# Designing a minibinder for an IrrE N-terminal-like protein

The target is an IrrE N-terminal-like domain-containing protein from Bosea.

Target sequence: MKPAFLTDAQIDARALSHRRELGFRDEQGIDFMILMARLKARYPNFAYERVPDGQLADAEAQWDSETKRLRIPESVFLAALRGEGRSLMTIAHEVGHALLGHEGILHRAPSGSQAERLSAKVRAMEYQARRYAAALLIPNIEAIRHMSAGEMSEHFGVSMSAAMLRKSELK

Starting binder sequence: MSKEEVDKLIEEVLEELYPYYDISKKDLKKVIKFVYKYAGDATKEELKKDTEEMLEDGYPIEYFD

Predicted complex (target, then binder):
Amino acid sequence: MKPAFLTDAQIDARALSHRRELGFRDEQGIDFMILMARLKARYPNFAYERVPDGQLADAEAQWDSETKRLRIPESVFLAALRGEGRSLMTIAHEVGHALLGHEGILHRAPSGSQAERLSAKVRAMEYQARRYAAALLIPNIEAIRHMSAGEMSEHFGVSMSAAMLRKSELK
Amino acid sequence: MSKEEVDKLIEEVLEELYPYYDISKKDLKKVIKFVYKYAGDATKEELKKDTEEMLEDGYPIEYFD
């Protein structure tokens, strides 16, 4: 059963609900290992594995909807362990695919209008996963609306670029 | 800063970054304006650095509308 595409507000609300289910306080920054441990413990259809660099070609991480596994290249996993915000966002992006119920997208779609419709669907799923990841790490709550992008980056452990984009989304 | 000063700052950053990125000047300017609006940068060097970080993450250009 594929989920319906969500509005921006629905993505933000879904991510906040998942934070709470995972036991994070609303203003709490998310630690990578705590996130992974709680996802594994709380969601029976979630698992992850570390894979050798290069195994996923150029992908920085990958949610496999067929096997229900998040595959994380070793270098990305170690970077997230060290607290690098870019790697945390990369992994949260794939968590978004998992928790929003996105399925794999064919890379060799048929040509013509069907290929364009599949491309539009892939773009929508990528947008939703990206927004979900941002909303999971920087929730849509009143208490943080006053923060600058720099304050969000420091407090939530995300890159400045992710924080700038999230600040544009919070209203 | 006056609007004219901001426009000049954005144009300076645009010209300094454009040679190093595979992006149109129109799209690059859109990213620089977005960064200026949300980063709170006060100097050319701050704006340039934050713009570089945004470009390195490779978001689709429509995210900056």

All structures and outcomes here are computed; none is measured.

## V35->Y, Y38->D and E56->D

In binder helix 2, V35 touches target M164, and Y38 covers target M164, K167 and S168. In helix 3, E56 grazes target R86. If these changes are introduced, the predicted verdict for binding is severe impairment. No reliable pose emerges, plausibly because aspartate cannot replace the ring's nonpolar surface, although crowding at position 35 may contribute. The starting design remains the incumbent, the best so far.

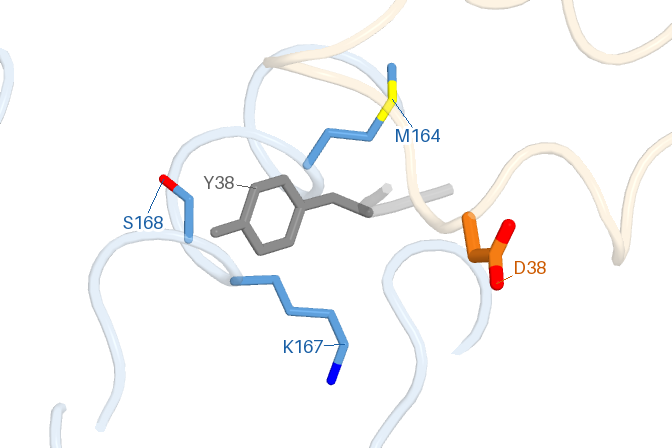
Y38->D is overlaid on the earlier pose beside target M164, K167 and S168, with the old side chain gray, the new orange and target residues blue. Dashes in these pictures mark polar contacts in a single prediction; only those that persist from model to model count as bonds in the text.

## F34->T and E53->D

Binder F34, in helix 2, rests against target M164, L165 and S168, while E53, in helix 3, hydrogen-bonds to the backbone of target M160. Calculations indicate that the pair strongly disfavors complex formation. The mutant cannot be placed with confidence, perhaps because both shorter side chains fail to reach their partners.

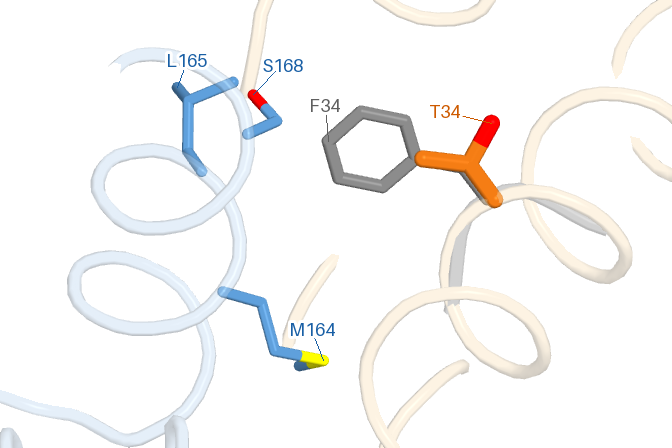
F34->T is overlaid on the earlier pose beside target M164, L165 and S168.

## A39->I and Y63->K

Binder A39, in helix 2, meets target M164, and the loop residue Y63 lies against target Y127, R130 and L165. Following these changes, the target is predicted to be bound far worse than by the incumbent. No dependable arrangement is found. Isoleucine may crowd target M164, and lysine would bring positive charge near target R130.

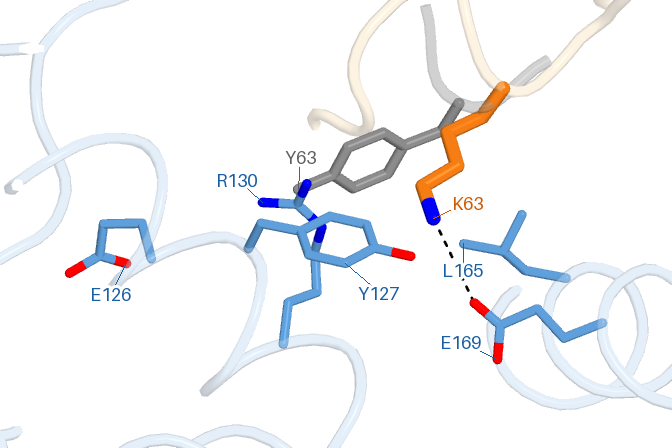
Y63->K is shown with target Y127, R130 and L165.

## Y38->K, E53->T and Y63->E

Binder Y38, E53 and Y63 engage the target around M164, M160 and Y127, respectively. Modeling suggests that this mutant loses affinity. It docks differently, with K38, T53 and E63 against target D31, A37 and L81, respectively. Losing both rings and a hydrogen bond probably undermines the original site.

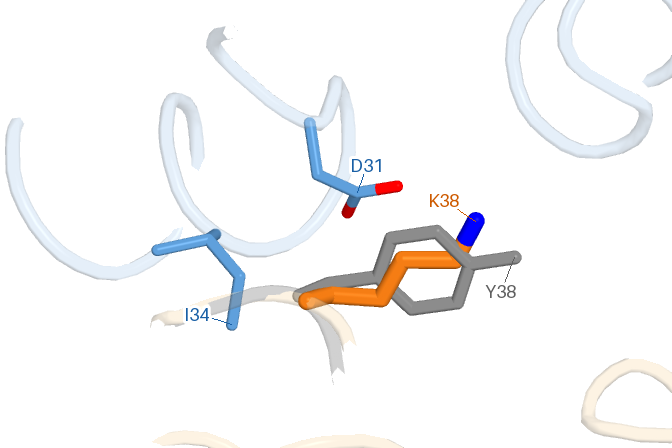
Y38->K appears near target D31 and I34, with the incumbent overlaid on the mutant's pose.

## F34->V and A39->W

Binder F34 and A39 both contact target M164. With these changes, the expected verdict for binding is severe impairment. The model settles on no trustworthy pose. Added bulk at position 39 apparently cannot make up for bulk removed at 34, and may itself obstruct packing.

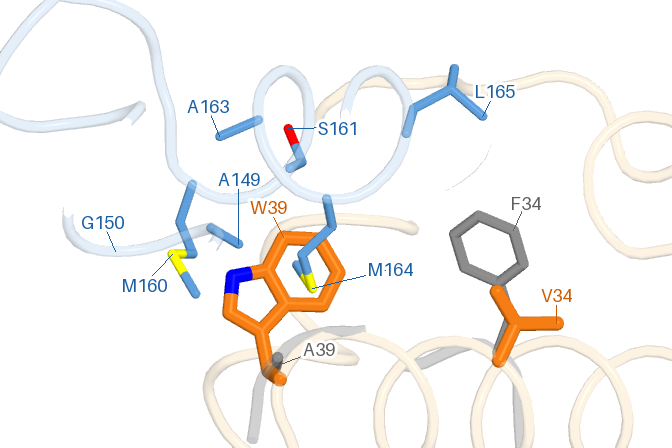
A39->W and F34->V are overlaid on the earlier pose near target M160, M164 and L165.

## F34->Y, E53->S and D57->Y

Binder D57, in helix 3, forms a salt bridge with target R86 and a hydrogen bond with target S161; F34 and E53 engage the target around M164 and M160. Calculations indicate that these changes heavily disfavor association. The binder relocates: Y34 hydrogen-bonds to target D31, Y57 meets target K40, and S53 brushes target A37 and A41. The lost carboxylates may have helped set its orientation.

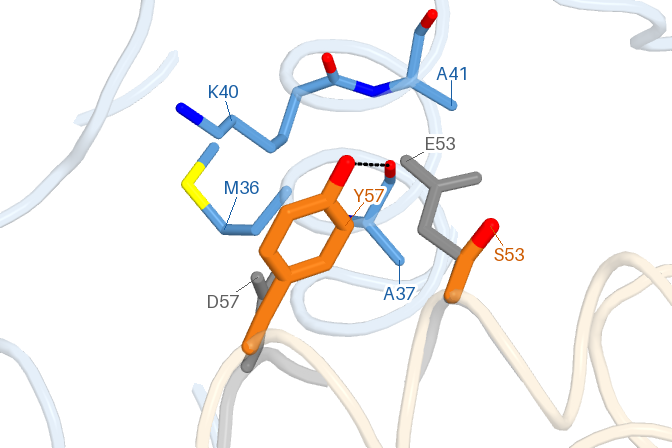
D57->Y and E53->S appear near target A37, K40 and A41, with the incumbent overlaid on the mutant's pose.

## Y36->F and A39->G

In binder helix 2, Y36 makes no lasting target contact, whereas A39 touches target M164. After these changes, the target is predicted to be bound better than by the incumbent. G39 only skims target M160 and M164, and binder E53 gains packing against target S161. Removing a methyl group may let the helices seat more comfortably, though neither change is tested alone. Both carry forward in the new incumbent.

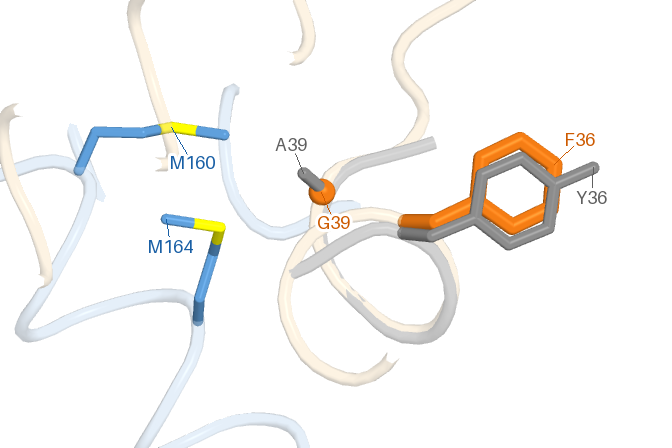
A39->G and Y36->F are shown with target M160 and M164.

## D41->I, D50->F and D57->K

Binder D41, in a loop, has no steady partner on the target. In helix 3, D50 touches target M164, and D57 pairs with target R86 and S161. Modeling suggests that the binder loses affinity, so the incumbent stays. F50 reaches target M160 and M164, but K57 loses the salt bridge and merely grazes target S161. Reversing the charge beside an arginine is the likely cost.

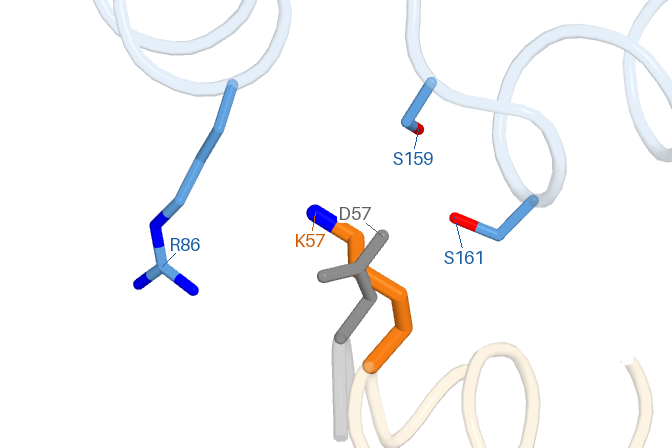
D57->K is shown with target R86, S159 and S161.

## F34->M, D50->F and E53->D

Binder F34 spans target M164, L165 and S168, D50 meets target M164, and E53 lies against target S161. If these changes are made, the computed verdict is severe impairment of binding. Although F50 adds target M160, M34 keeps only target M164, and D53 scarcely reaches target S161. The ring's breadth at 34, glutamate's length at 53, or both seem important.

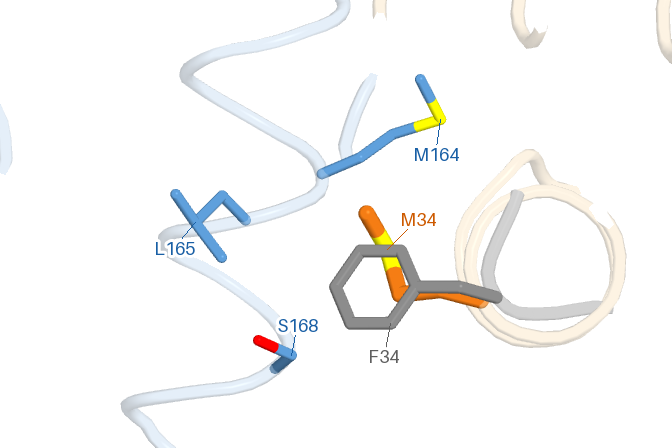
F34->M is shown with target M164, L165 and S168.

## I32->T and D50->F

Binder I32, in helix 2, has no persistent target contact, and D50 touches target M164. Calculations indicate that the pair is roughly neutral toward complex formation, and the incumbent stays. F50 contacts target M160 and M164, and binder E53 regains its hydrogen bond to the target M160 backbone. Threonine, a poorer helix former, could be offsetting a benefit, but the contacts do not settle this.

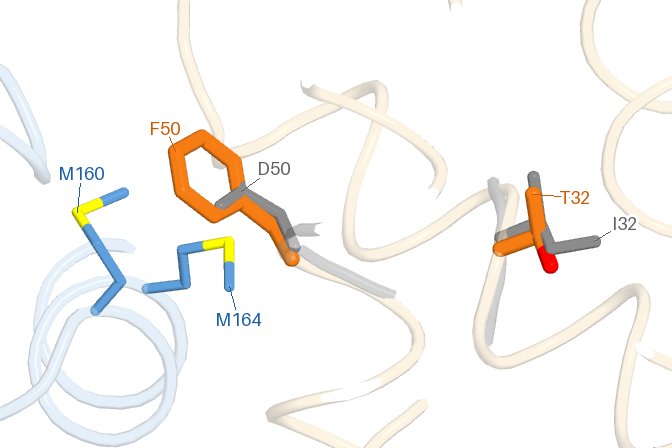
D50->F and I32->T are shown with target M160 and M164.

## Y38->N and M54->L

Binder Y38 covers target M164, K167 and S168, while M54, in helix 3, touches target S161 and M164. Following these changes, the target is expected to be bound worse than by the incumbent. N38 loses target K167 but hydrogen-bonds to target K171; L54 keeps its packing and adds a backbone hydrogen bond to target S161. These bonds, and contacts gained elsewhere, may not repay the loss of the aromatic ring or methionine's flexibility.

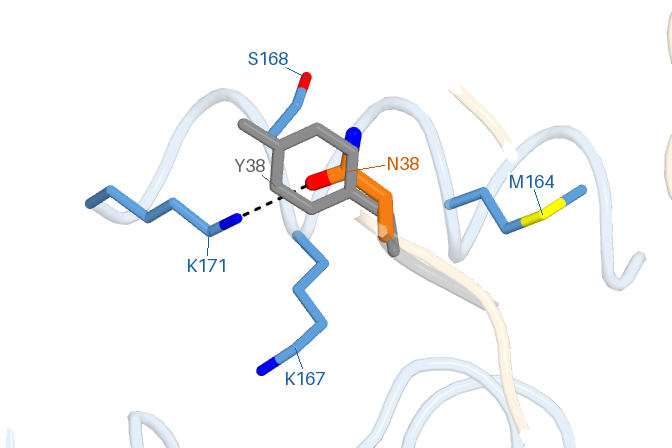
Y38->N is shown with target M164, K167, S168 and K171.

## Y20->E, D41->I and D50->F

Binder Y20, in helix 1, and D41 lack steady target contacts, while D50 meets target M164. Modeling suggests that the binder gains affinity, and this mutant becomes the incumbent. F50 lies against target M160 and M164, and binder E53 recovers its hydrogen bond to the target M160 backbone. A ring should suit methionines better than a carboxylate does. Yet earlier mutants with F50 show no gain, so E20 or I41 may contribute despite making no steady contact.

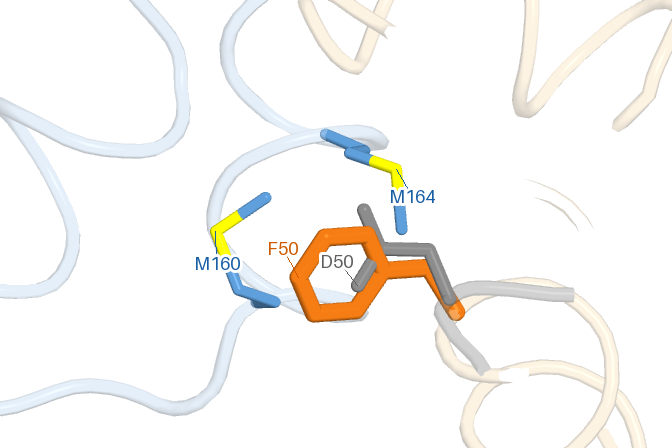
D50->F is shown with target M160 and M164.

## L9->I, L14->V and D57->K

In binder helix 1, L9 and L14 have no regular target partners; D57 bridges to target R86. With these changes, the predicted verdict for binding is severe impairment. The binder adopts another pose, in which K57 pairs with target D31 and hydrogen-bonds to the target L81 backbone. Repulsion from target R86 plausibly encourages the move.

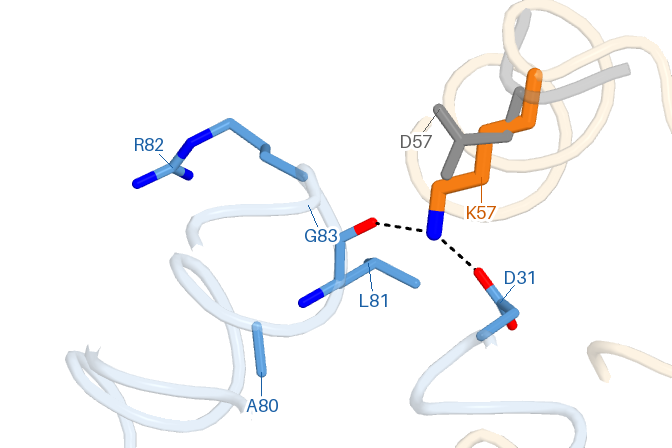
D57->K appears near target D31 and L81, with the incumbent overlaid on the mutant's pose.

## E53->F, E56->D and E62->W

Binder E53 hydrogen-bonds to the backbone of target M160 and S161, E56 grazes target R86, and the loop residue E62 has no steady target contact. Calculations indicate that these changes strongly disfavor complex formation. W62 gains target Y127 and D56 remains marginal, while F53 only brushes its former partners. Its side chain cannot accept those hydrogen bonds, which is probably the main loss.

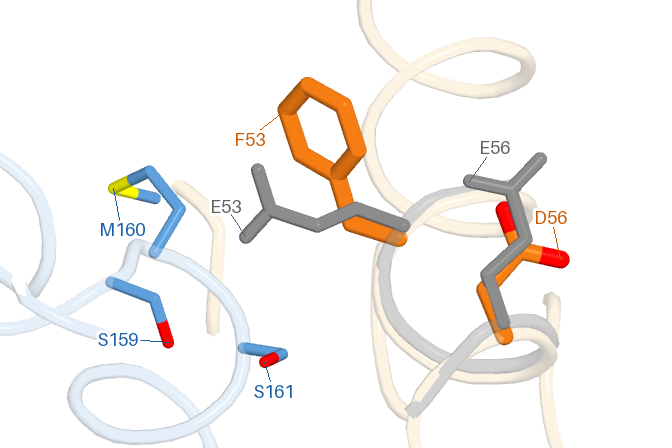
E53->F and E56->D are shown with target S159, M160 and S161.

## F34->E, F50->R and E62->S

Binder F34 and F50 together cover target M160, M164, L165 and S168; E62 makes no lasting contact. After these changes, the target is predicted to be bound far worse than by the incumbent. No credible pose results, probably because charged groups replace rings against a largely nonpolar patch.

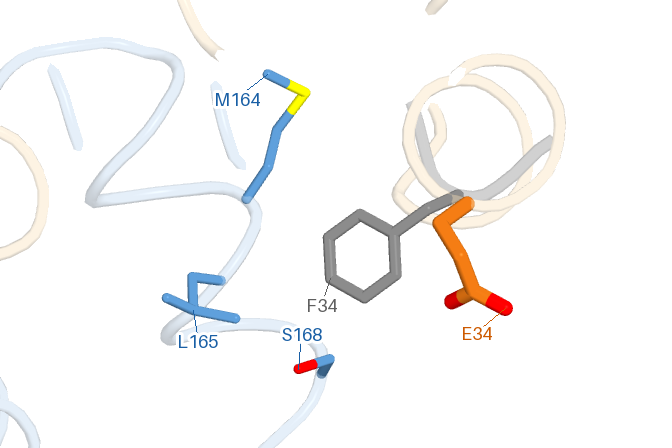
F34->E is overlaid on the earlier pose beside target M164, L165 and S168.

## L9->I and D57->K

Binder L9 has no steady target contact, whereas D57 engages target R86 and S161. Modeling suggests that the binder loses much affinity. In an altered pose, K57 again finds target D31 and the L81 backbone, so this relocation does not require L14->V.

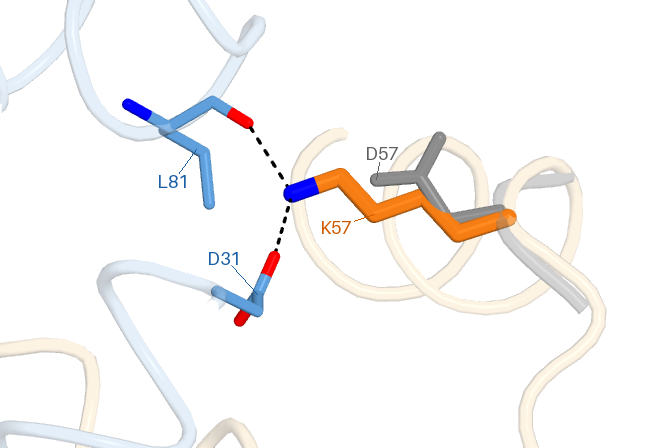
D57->K is drawn beside target D31 and L81, with the incumbent overlaid on the mutant's pose.

## L14->V and D57->K

Binder L14 likewise lacks a target partner, while D57 holds target R86 and S161. If this pair is introduced, the expected verdict for binding is severe impairment. The pose shifts, K57 just reaches target L81, and binder E53 loses its hydrogen bond to target M160. Every mutant carrying D57->K fares worse, which implicates the charge reversal, although it is never tested alone.

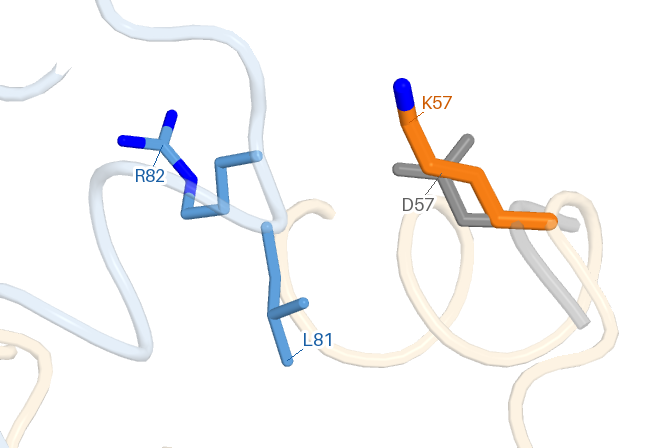
D57->K appears near target L81 and R82, with the incumbent overlaid on the mutant's pose.

## The final design and what the target favors

The best design carries Y20->E, Y36->F, A39->G, D41->I and D50->F. It is predicted to bind far better than the starting design, through a confidently modeled interface.

Final binder sequence: MSKEEVDKLIEEVLEELYPEYDISKKDLKKVIKFVFKYGGIATKEELKKFTEEMLEDGYPIEYFD

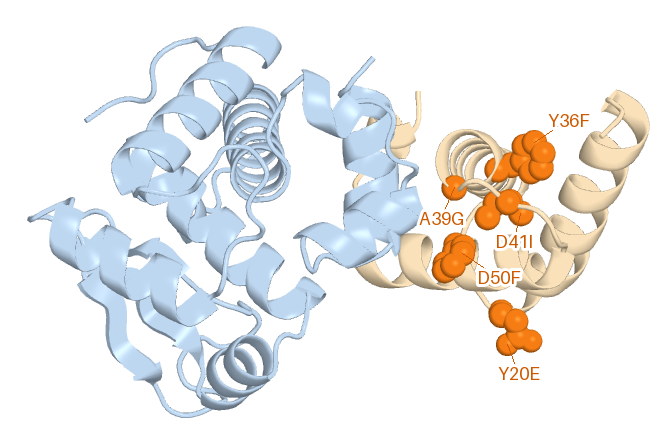
The final complex shows the target in pale blue and the binder in pale orange, with side chains that differ from the start as orange spheres.

The predictions favor a binder that surrounds target M164 with nonpolar surface: rings at F34, Y38 and probably F50, supported by V35 and M54, with a very small residue at 39. Binder Y59 and Y63 extend this packing to target R130 and L165. Acidic side chains appear to orient the binder, with glutamate at 53 reaching the backbone of target M160 and S161, and aspartate at 57 pairing with target R86 and S161.

Because the changes come in groups, these preferences are inferences. The predictions disfavor replacing the rings at binder positions 34, 38 and 63 with small or charged residues, adding bulk at 39, shortening or removing the acidic side chain at 53, and placing lysine at 57.